# Designing a minibinder against an Oscillibacter sigma factor

The target is a sigma-70 family RNA polymerase sigma factor from Oscillibacter.

Target sequence: MKTTWTEEEETRFESLYKIEYAGLLRYAKSTLQSHGLWHCSVSGRAEEVVQEMFTFAWEAREDLFSSKSPTGWLYRALYYKVLEALNEDRLWVKRMIQISEQDSAAPDGTLSLKVELLGIISTDDYLLLKRFYMDGFTYAELCEETNLKKSALAMRLKRIKERIQREYESQ

Starting binder: SSREILDNARRIMRRLRAGERVSAEEFRDAVAAVANIPPDENREEAARVAPRLFVTYVLRNPP

Folding the sequences together gives this model.
């Protein structure tokens, strides 16, 4: 039975995906990490960018399949998708700075801190970190506020740190 | 100056990454200094440096 062009294209595309995905993901992670992201995790954003690139690659498959180097084509397409992601992140940071300057009599960097962390941890977890590390709350004060025992609060803070560390290590 | 404040914050991050001890007071003072940088050509860098300093300190200092 003769395979239709669409089935043949799908098979070839799936093969490229399977072969190249891990390398492309490593490239996206490394590039995003070296430039820095402020409003989302590098790991999560890298996966999104790679998927967006493959969506584009399927739409442009005639060019991809006509290329002398399909692997090289994929890396070039990914590079432009990474640049788009970095530009979006930069514009987001600029907007957050402008909002901070408008909304505060004493502007501070905690808005940008909040923005970076909310891609990784919950709002409540961010507030716990801020209270403990920035605002000087004691364990006793935080236990009273959260209605947690000291050991439970310590474990929660430890888990928050481990989640942040995991995201930074995957970068 | 804003440059000096940012250079100090980056130096503290390097010290933390190298395993050197940085007091809570020195850390909070550095974050406060970055946060009070006036809106000048360094404001975008300040917005990036403050959260990086905070995360670096949190990861290097257990609760």
């Amino acid at each position: 039975m003769k395979t239709t062009w669409t089935e043949e294209e799908e098979t070839r595309f799936e093969s490229l995906y399977k072969i190249e995905y891990a390398g492309l993901l490593r490239y996206a992670k490394s590039t995003l990490q070296s430039h820095g992201l402020w409003h989302c995790s590098v790991s999560g954003r890298a996966e999104e960018v790679v998927q967006e690139m493959f969506t584009f690659a399927w739409e442009a498959r005639e060019d991809l399949f006509s290329s002398k180097s399909p692997t090289g084509w994929l890396y070039r397409a990914l590079y432009y998708k990474v640049l788009e992601a970095l530009n979006e992140d930069r514009l987001w940071v600029k907007r957050m700075i402008q909002i901070s300057e408008q909304d505060s009599a004493a502007p501070d960097g905690t808005l940008s801190l909040k923005v970076e962390l909310l891609g990784i941890i919950s709002t409540d977890d961010y507030l716990l970190l801020k209270r403990f590390y920035m605002d000087g709350f004691t364990y006793a004060e935080l236990c009273e506020e959260t209605n947690l025992k000291k050991s439970a609060l310590a474990m929660r803070l430890k888990r928050i740190k481990e989640r942040i560390q995991r995201e930074y290590e995957s970068q | 100056s804003s440059r000096e404040i940012l250079d100090n914050a980056r130096r503290i991050m390097r010290r933390l990454r190298a395993g050197e001890r940085v007091s809570a007071e020195e850390f909070r003072d550095a974050v406060a200094a970055v946060a009070n940088i006036p809106p000048d050509e360094n404001r975008e860098e300040a917005a990036r440096v403050a959260p990086r300093l905070f995360v670096t300190y949190v990861l290097r200092n257990p609760p």

Every structure and outcome here reflects a computed view of the interface, and none is a laboratory measurement.

## The binder's second and third helices

The first candidate carries V31F, in the binder's second helix, where Val31 rests against the target's Met134. The variant is predicted to be a better binder than the starting design. Phe31 keeps Met134 and also reaches the target's Leu113, so the larger ring probably covers more hydrophobic surface. Elsewhere, the binder's Arg43 gains hydrogen bonds to the target backbone at Ala106 and Pro107, while its Arg28 and Asn61 lose theirs to the target's Tyr133. This design becomes the incumbent, the one on which new candidates are built.

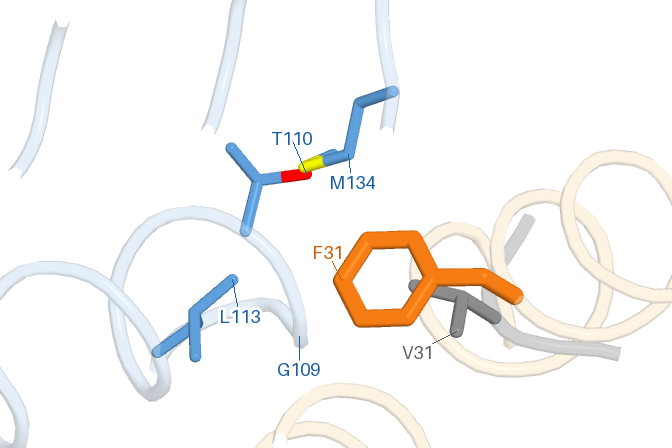
V31F, with the old side chain in gray, the new one in orange, and target residues Gly109, Thr110, Leu113 and Met134 in blue. The close-ups each come from a single predicted structure, whose polar contacts are dashed; the discussion ignores those that don't recur across predictions.

V55A shortens a third-helix valine that lies against the target's Ile164 and Tyr168. Carrying it, the binder forms a weaker predicted interaction than the incumbent does. The model cannot place the variant reliably, but alanine is plausibly too short to meet those side chains. Val55 stays.

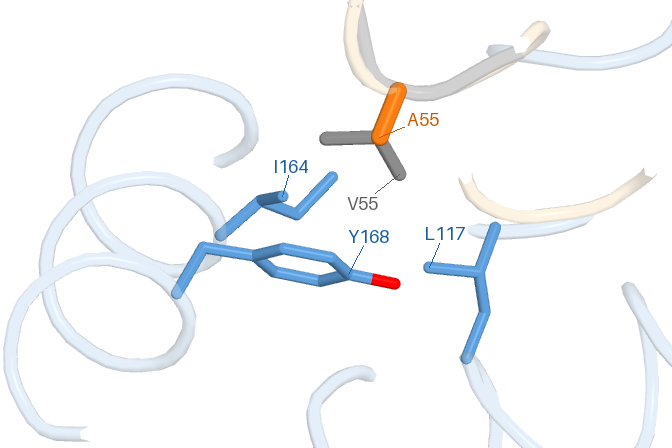
V55A laid onto the incumbent's pose, near target residues Leu117, Ile164 and Tyr168.

F27L changes a second-helix residue that only grazes the target's Tyr133. The variant is expected to bind far less tightly than the incumbent and is dropped. No dependable pose emerges, and so light a contact does not explain so large a loss. The ring may help support the binder's own fold.

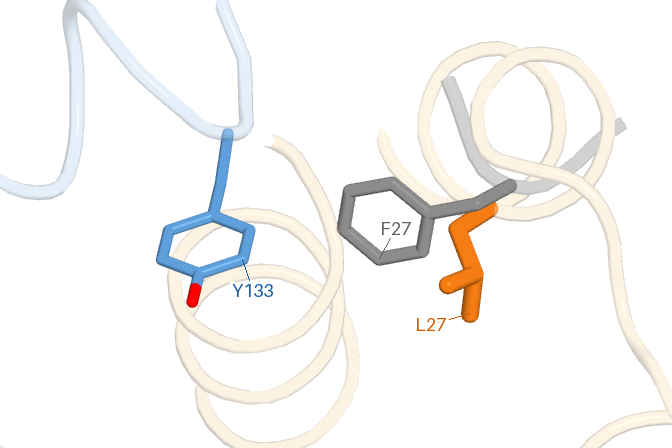
F27L laid onto the incumbent's pose, beside the target's Tyr133.

R28W/F54S alters both helices. The binder's Arg28 touches the target's Met134, while its Phe54 sits among the target's Leu113, Leu117, Leu129, Tyr133 and Met134. Our model suggests that the pair severely hinders recognition, and it finds no convincing arrangement. A polar serine may suit that hydrophobic patch poorly, or tryptophan may crowd its edge. The effects cannot be separated, and neither mutation is kept.

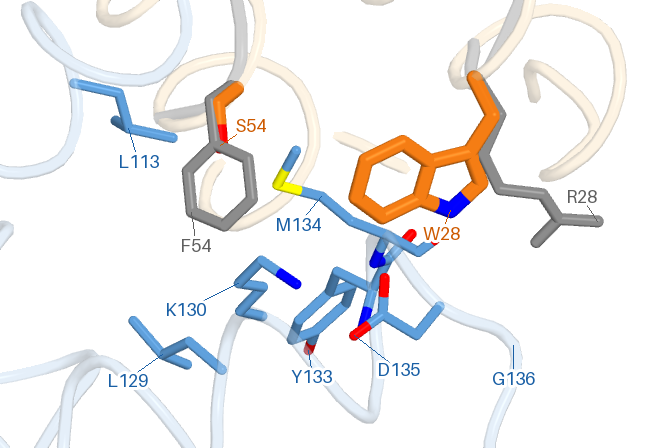
R28W/F54S on the incumbent's pose, with target residues including Leu113, Leu129, Tyr133 and Met134.

A50L/Y57A enlarges one third-helix residue and trims another. The binder's Ala50 meets the target's Gly109, and its Tyr57 leans on the target's Tyr133. This variant is predicted to be about as good a binder as the incumbent, which stays. Leu50 now contacts the target's Thr110, Ala57 hardly reaches Tyr133, and the binder's Arg43 trades its backbone partners for a salt bridge with the target's Glu101. Either both mutations matter little, or a gain offsets a loss.

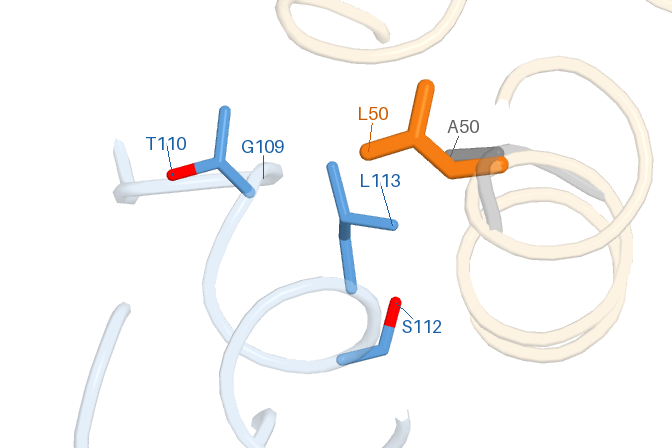
A50L, with the incumbent laid onto the new pose, near target residues Gly109, Thr110, Ser112 and Leu113.

F27Y/P51H adds a hydroxyl to the ring beside the target's Tyr133 and replaces a third-helix proline nestled against the target's Ser112, Leu113 and Glu116. The computed interaction is far weaker than the incumbent's, with no trustworthy pose, and the pair is discarded. Histidine may be too bulky for the proline's niche, although the change at position 27 could also be responsible.

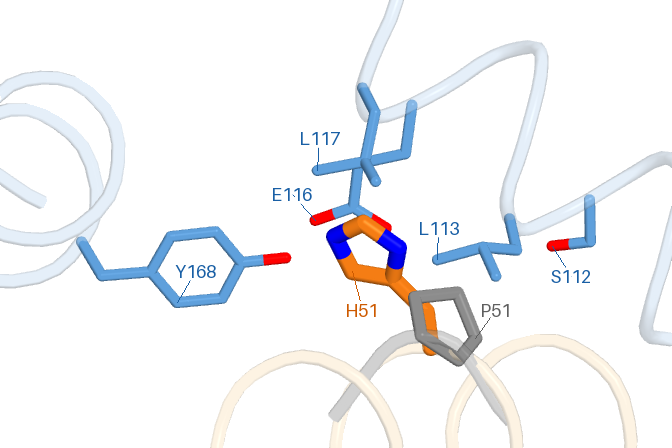
P51H on the incumbent's pose, with target residues including Ser112, Leu113 and Glu116.

## Along the target from Ala105 to Glu116

F31T/R43Y replaces two binder residues: Phe31, which covers the target's Leu113 and Met134, and Arg43 in the third helix, which hydrogen-bonds to the target backbone at Ala106 and Pro107 and touches Asp108. The variant is expected to bind less tightly than the incumbent and is set aside. Its placement is uncertain. Threonine probably gives up the ring's hydrophobic reach, and tyrosine may not reproduce arginine's hydrogen bonds.

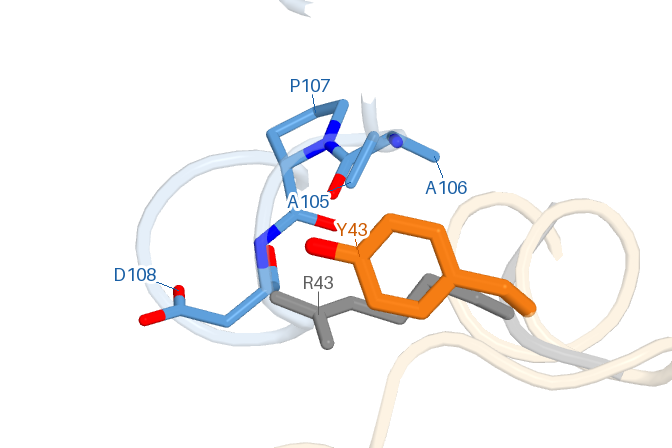
R43Y on the incumbent's pose, beside target residues Ala105 to Asp108.

P39A lies in a binder loop, where the proline just brushes the target's Ala105. Our model suggests that it has little effect on recognition. Ala39 makes no lasting contact, and the binder's Arg43 loses its hydrogen bond to the target's Pro107 at no evident cost. The position appears peripheral, and the incumbent is unchanged.

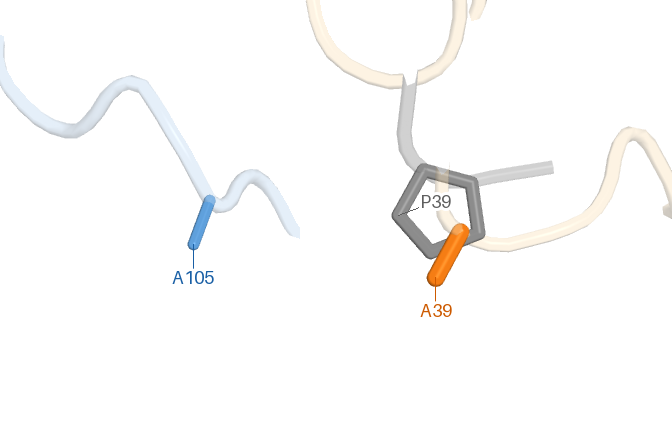
P39A beside the target's Ala105.

P51R/L59N changes the proline that faces the target's Ser112, Leu113 and Glu116, together with a third-helix leucine lying along the target's Lys161 and Gln165. The variant is predicted to be a worse binder than the incumbent, and its contacts cannot be assigned with confidence. Arginine may fit a compact site badly, while asparagine offers less nonpolar surface than leucine. Both original residues stay.

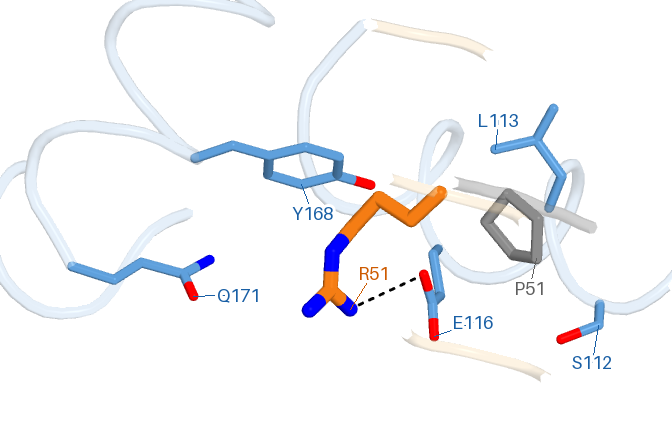
P51R with target residues including Ser112, Leu113, Glu116 and Tyr168.

R43P removes the arginine that bonds to the target backbone at Ala106 and Pro107. With it, the binder forms a weaker modelled interaction than the incumbent, so Arg43 is retained. Pro43 has no steady partner, the pose shifts, and the backbone of the binder's Ala47 loses a hydrogen bond to the target's Ser112. Proline cannot donate hydrogen bonds and may also distort the helix here, so the loss need not reflect the missing arginine alone.

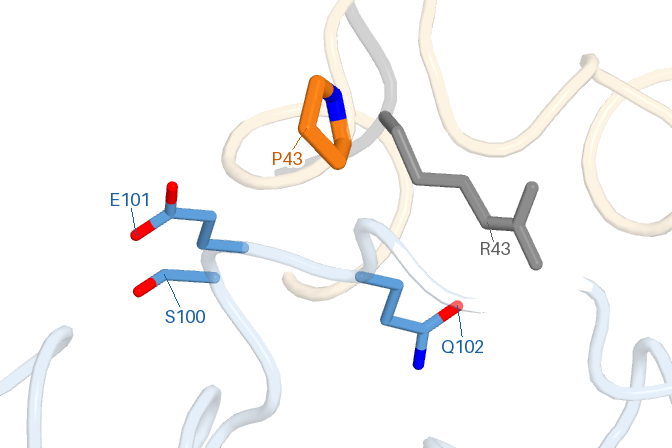
R43P, with the incumbent laid onto the new pose, near target residues Ser100, Glu101 and Gln102.

## The target's Thr110 loop and the interface rim

E44W/A50L places larger hydrophobic side chains on the third helix, where Glu44 scarcely reaches the target's Ala106 and Ala50 meets the target's Gly109. The variant is expected to bind more tightly than the incumbent and takes its place. In a shifted pose, Trp44 lies against the target's Trp38 and Lys94, and the binder's Arg48 also meets Trp38. Leu50 and Phe31 of the binder both contact the target's Thr110, while Arg43 gives up its hydrogen bonds to the target backbone. The new aromatic contact is an appealing explanation, but neither mutation is tested alone, so the credit belongs to the pair.

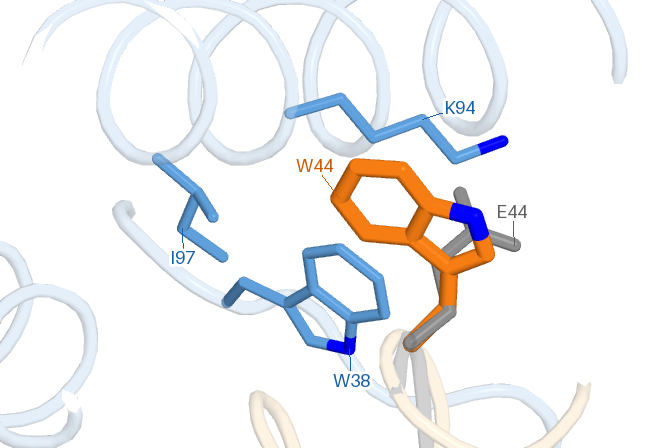
E44W, with the previous binder laid onto the new pose, near target residues Trp38, Lys94 and Ile97.

F27M/L50E replaces the ring that skims the target's Tyr133 and the leucine resting on the target's Thr110. Our model suggests that this greatly hinders recognition, and it offers no reliable pose. Burying a glutamate against the loop could be costly, and methionine may lack the shape needed at position 27. The incumbent stands.

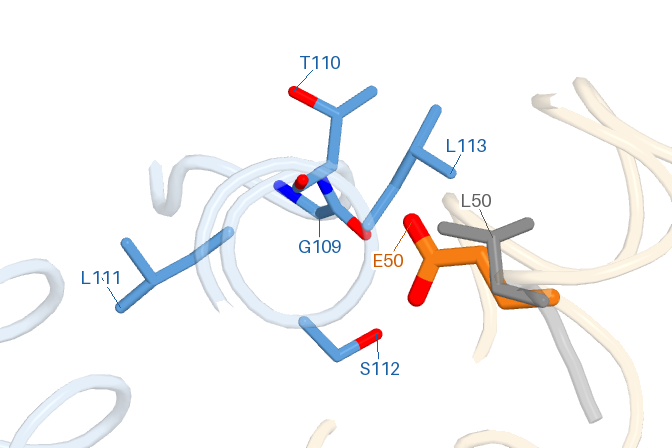
L50E on the incumbent's pose, beside target residues Gly109 to Leu113.

D29A removes a charge from a second-helix position with no consistent target contact. The variant is predicted to be about as good a binder as the incumbent and is not adopted. Ala29 likewise has no steady partner, which probably explains the tolerance. The pose does shift, and the binder's Trp44 and Arg48 both leave the target's Trp38, suggesting that this particular contact is dispensable.

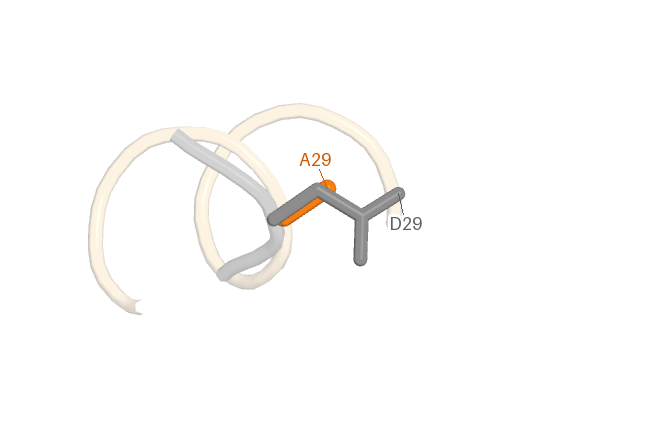
D29A, with no target residue close enough to be drawn.

## The third helix against the target's Leu113, Leu129 and Tyr133

F54A/N61T removes the ring that sits among the target's Leu113, Leu117, Leu129, Tyr133 and Met134, and changes a binder loop residue that has no stable contact. The predicted interaction is far stronger than the incumbent's, and both mutations are carried forward. Ala54 touches only Leu113, and the backbone of Thr61 hydrogen-bonds to the target's Lys161. The binder's Val58 gains the target's Leu129 and its Arg28 gains the target's Gly136, though some packing against the target's Lys161 and Ile164 is lost.

These contacts do not readily explain so large a gain. Perhaps the smaller side chain lets the helix seat more comfortably, or threonine favors a useful loop shape. The contrast with R28W/F54S suggests that losing the ring is not in itself the problem there. A residue with many neighbors is not necessarily the best fit.

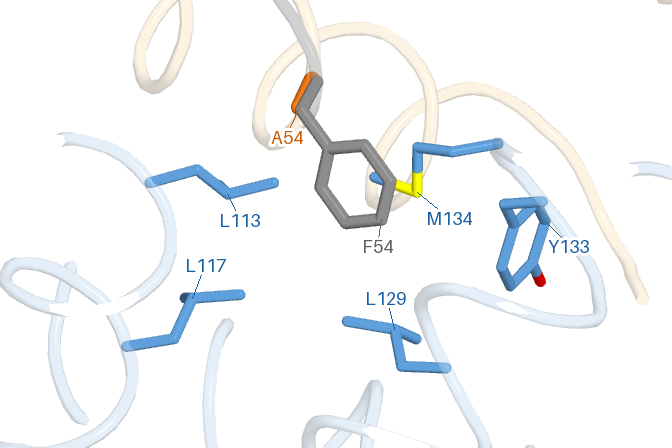
F54A among target residues Leu113, Leu117, Leu129, Tyr133 and Met134.

P51E/V58S puts polar residues in place of the proline beside the target's Ser112, Leu113 and Glu116 and the valine against the target's Leu129 and Tyr133. The variant is expected to bind far less tightly than the incumbent and is rejected. Without a credible pose the reasons are tentative: glutamate may repel Glu116, and serine would cover the hydrophobic patch poorly.

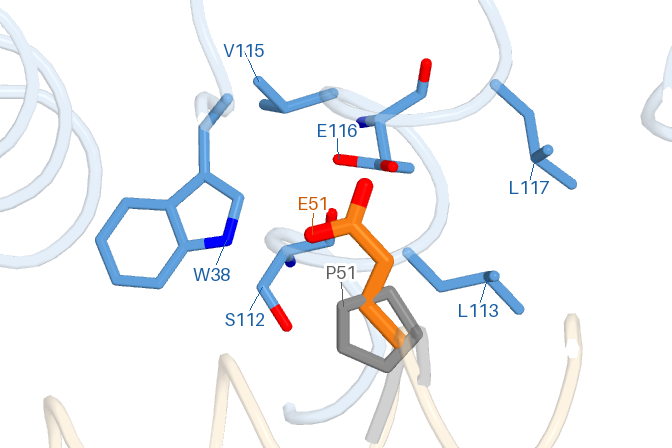
P51E on the incumbent's pose, with target residues including Ser112, Leu113 and Glu116.

V58K changes only that valine, the partner of the target's Leu129 and Tyr133. Our model suggests that it sharply hinders recognition, leaving no well-defined complex. Lysine would bring a long, charged side chain into a largely nonpolar site near the target's own Lys161, which probably accounts for the loss. Val58 stays.

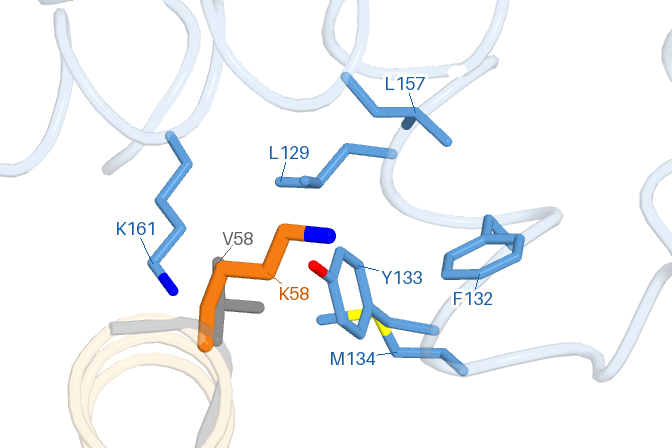
V58K on the incumbent's pose, with target residues including Leu129, Tyr133 and Lys161.

L50I/P51W alters adjacent binder residues, the leucine on the target's Thr110 and the proline on its Ser112, Leu113 and Glu116. The variant is predicted to be a far worse binder than the incumbent and cannot be positioned reliably. Tryptophan probably overfills the proline's site, though isoleucine's branching close to the backbone may contribute. Neither is kept.

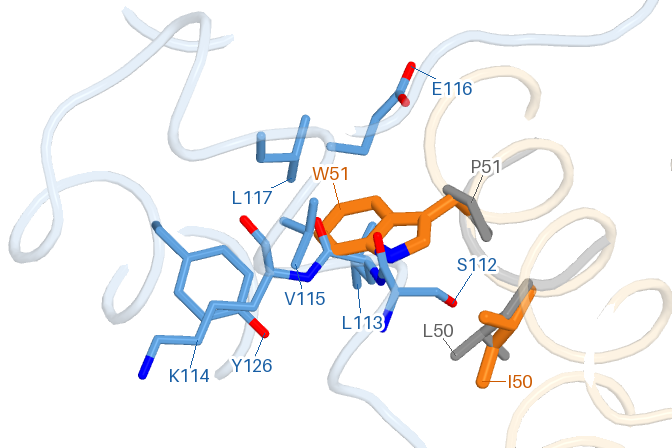
L50I/P51W on the incumbent's pose, with target residues including Ser112, Leu113, Glu116 and Leu117.

## The interface as a whole

The best design carries V31F/E44W/A50L/F54A/N61T. It has a confidently modelled interface and is predicted to bind far better than the starting design.

Final sequence: SSREILDNARRIMRRLRAGERVSAEEFRDAFAAVANIPPDENRWEAARVLPRLAVTYVLRTPP

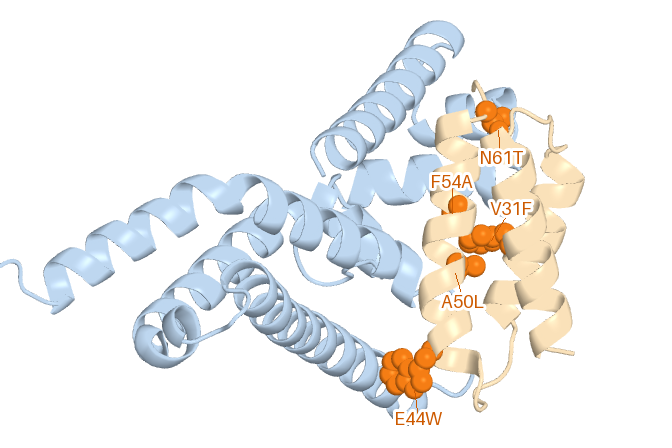
The whole final complex, with the target in pale blue, the binder in pale orange, and side chains that differ from the start as orange spheres.

The predictions favor compact, nonpolar side chains along the center of the binder's third helix: Pro51 against the target's Ser112, Leu113 and Glu116, Ala54 against its Leu113, Val55 against its Tyr168, and Val58 against its Leu129 and Tyr133. Single mutations support the two valines. Every replacement of Pro51 fares worse, but each comes with a second mutation, and Ala54 is favored only as tested, together with Thr61.

Larger hydrophobic residues are favored around that center. Phe31 spans the target's Thr110, Leu113 and Met134, and Phe27 also meets Met134 in the final model. Trp44 and Leu50, introduced together, reach the target's Val93 and Lys94 and its Thr110, respectively. The binder's backbone adds hydrogen bonds from Ala47 to the target's Ser112 and from Thr61 to the target's Lys161. Binder positions 29 and 39 tolerate alanine.

The predictions argue against leucine at binder position 27, proline at 43, alanine at 55 and lysine at 58. On the less direct evidence of paired mutations, they also disfavor bulky or charged residues at 51 and polar ones at 31, 50, 54 and 59.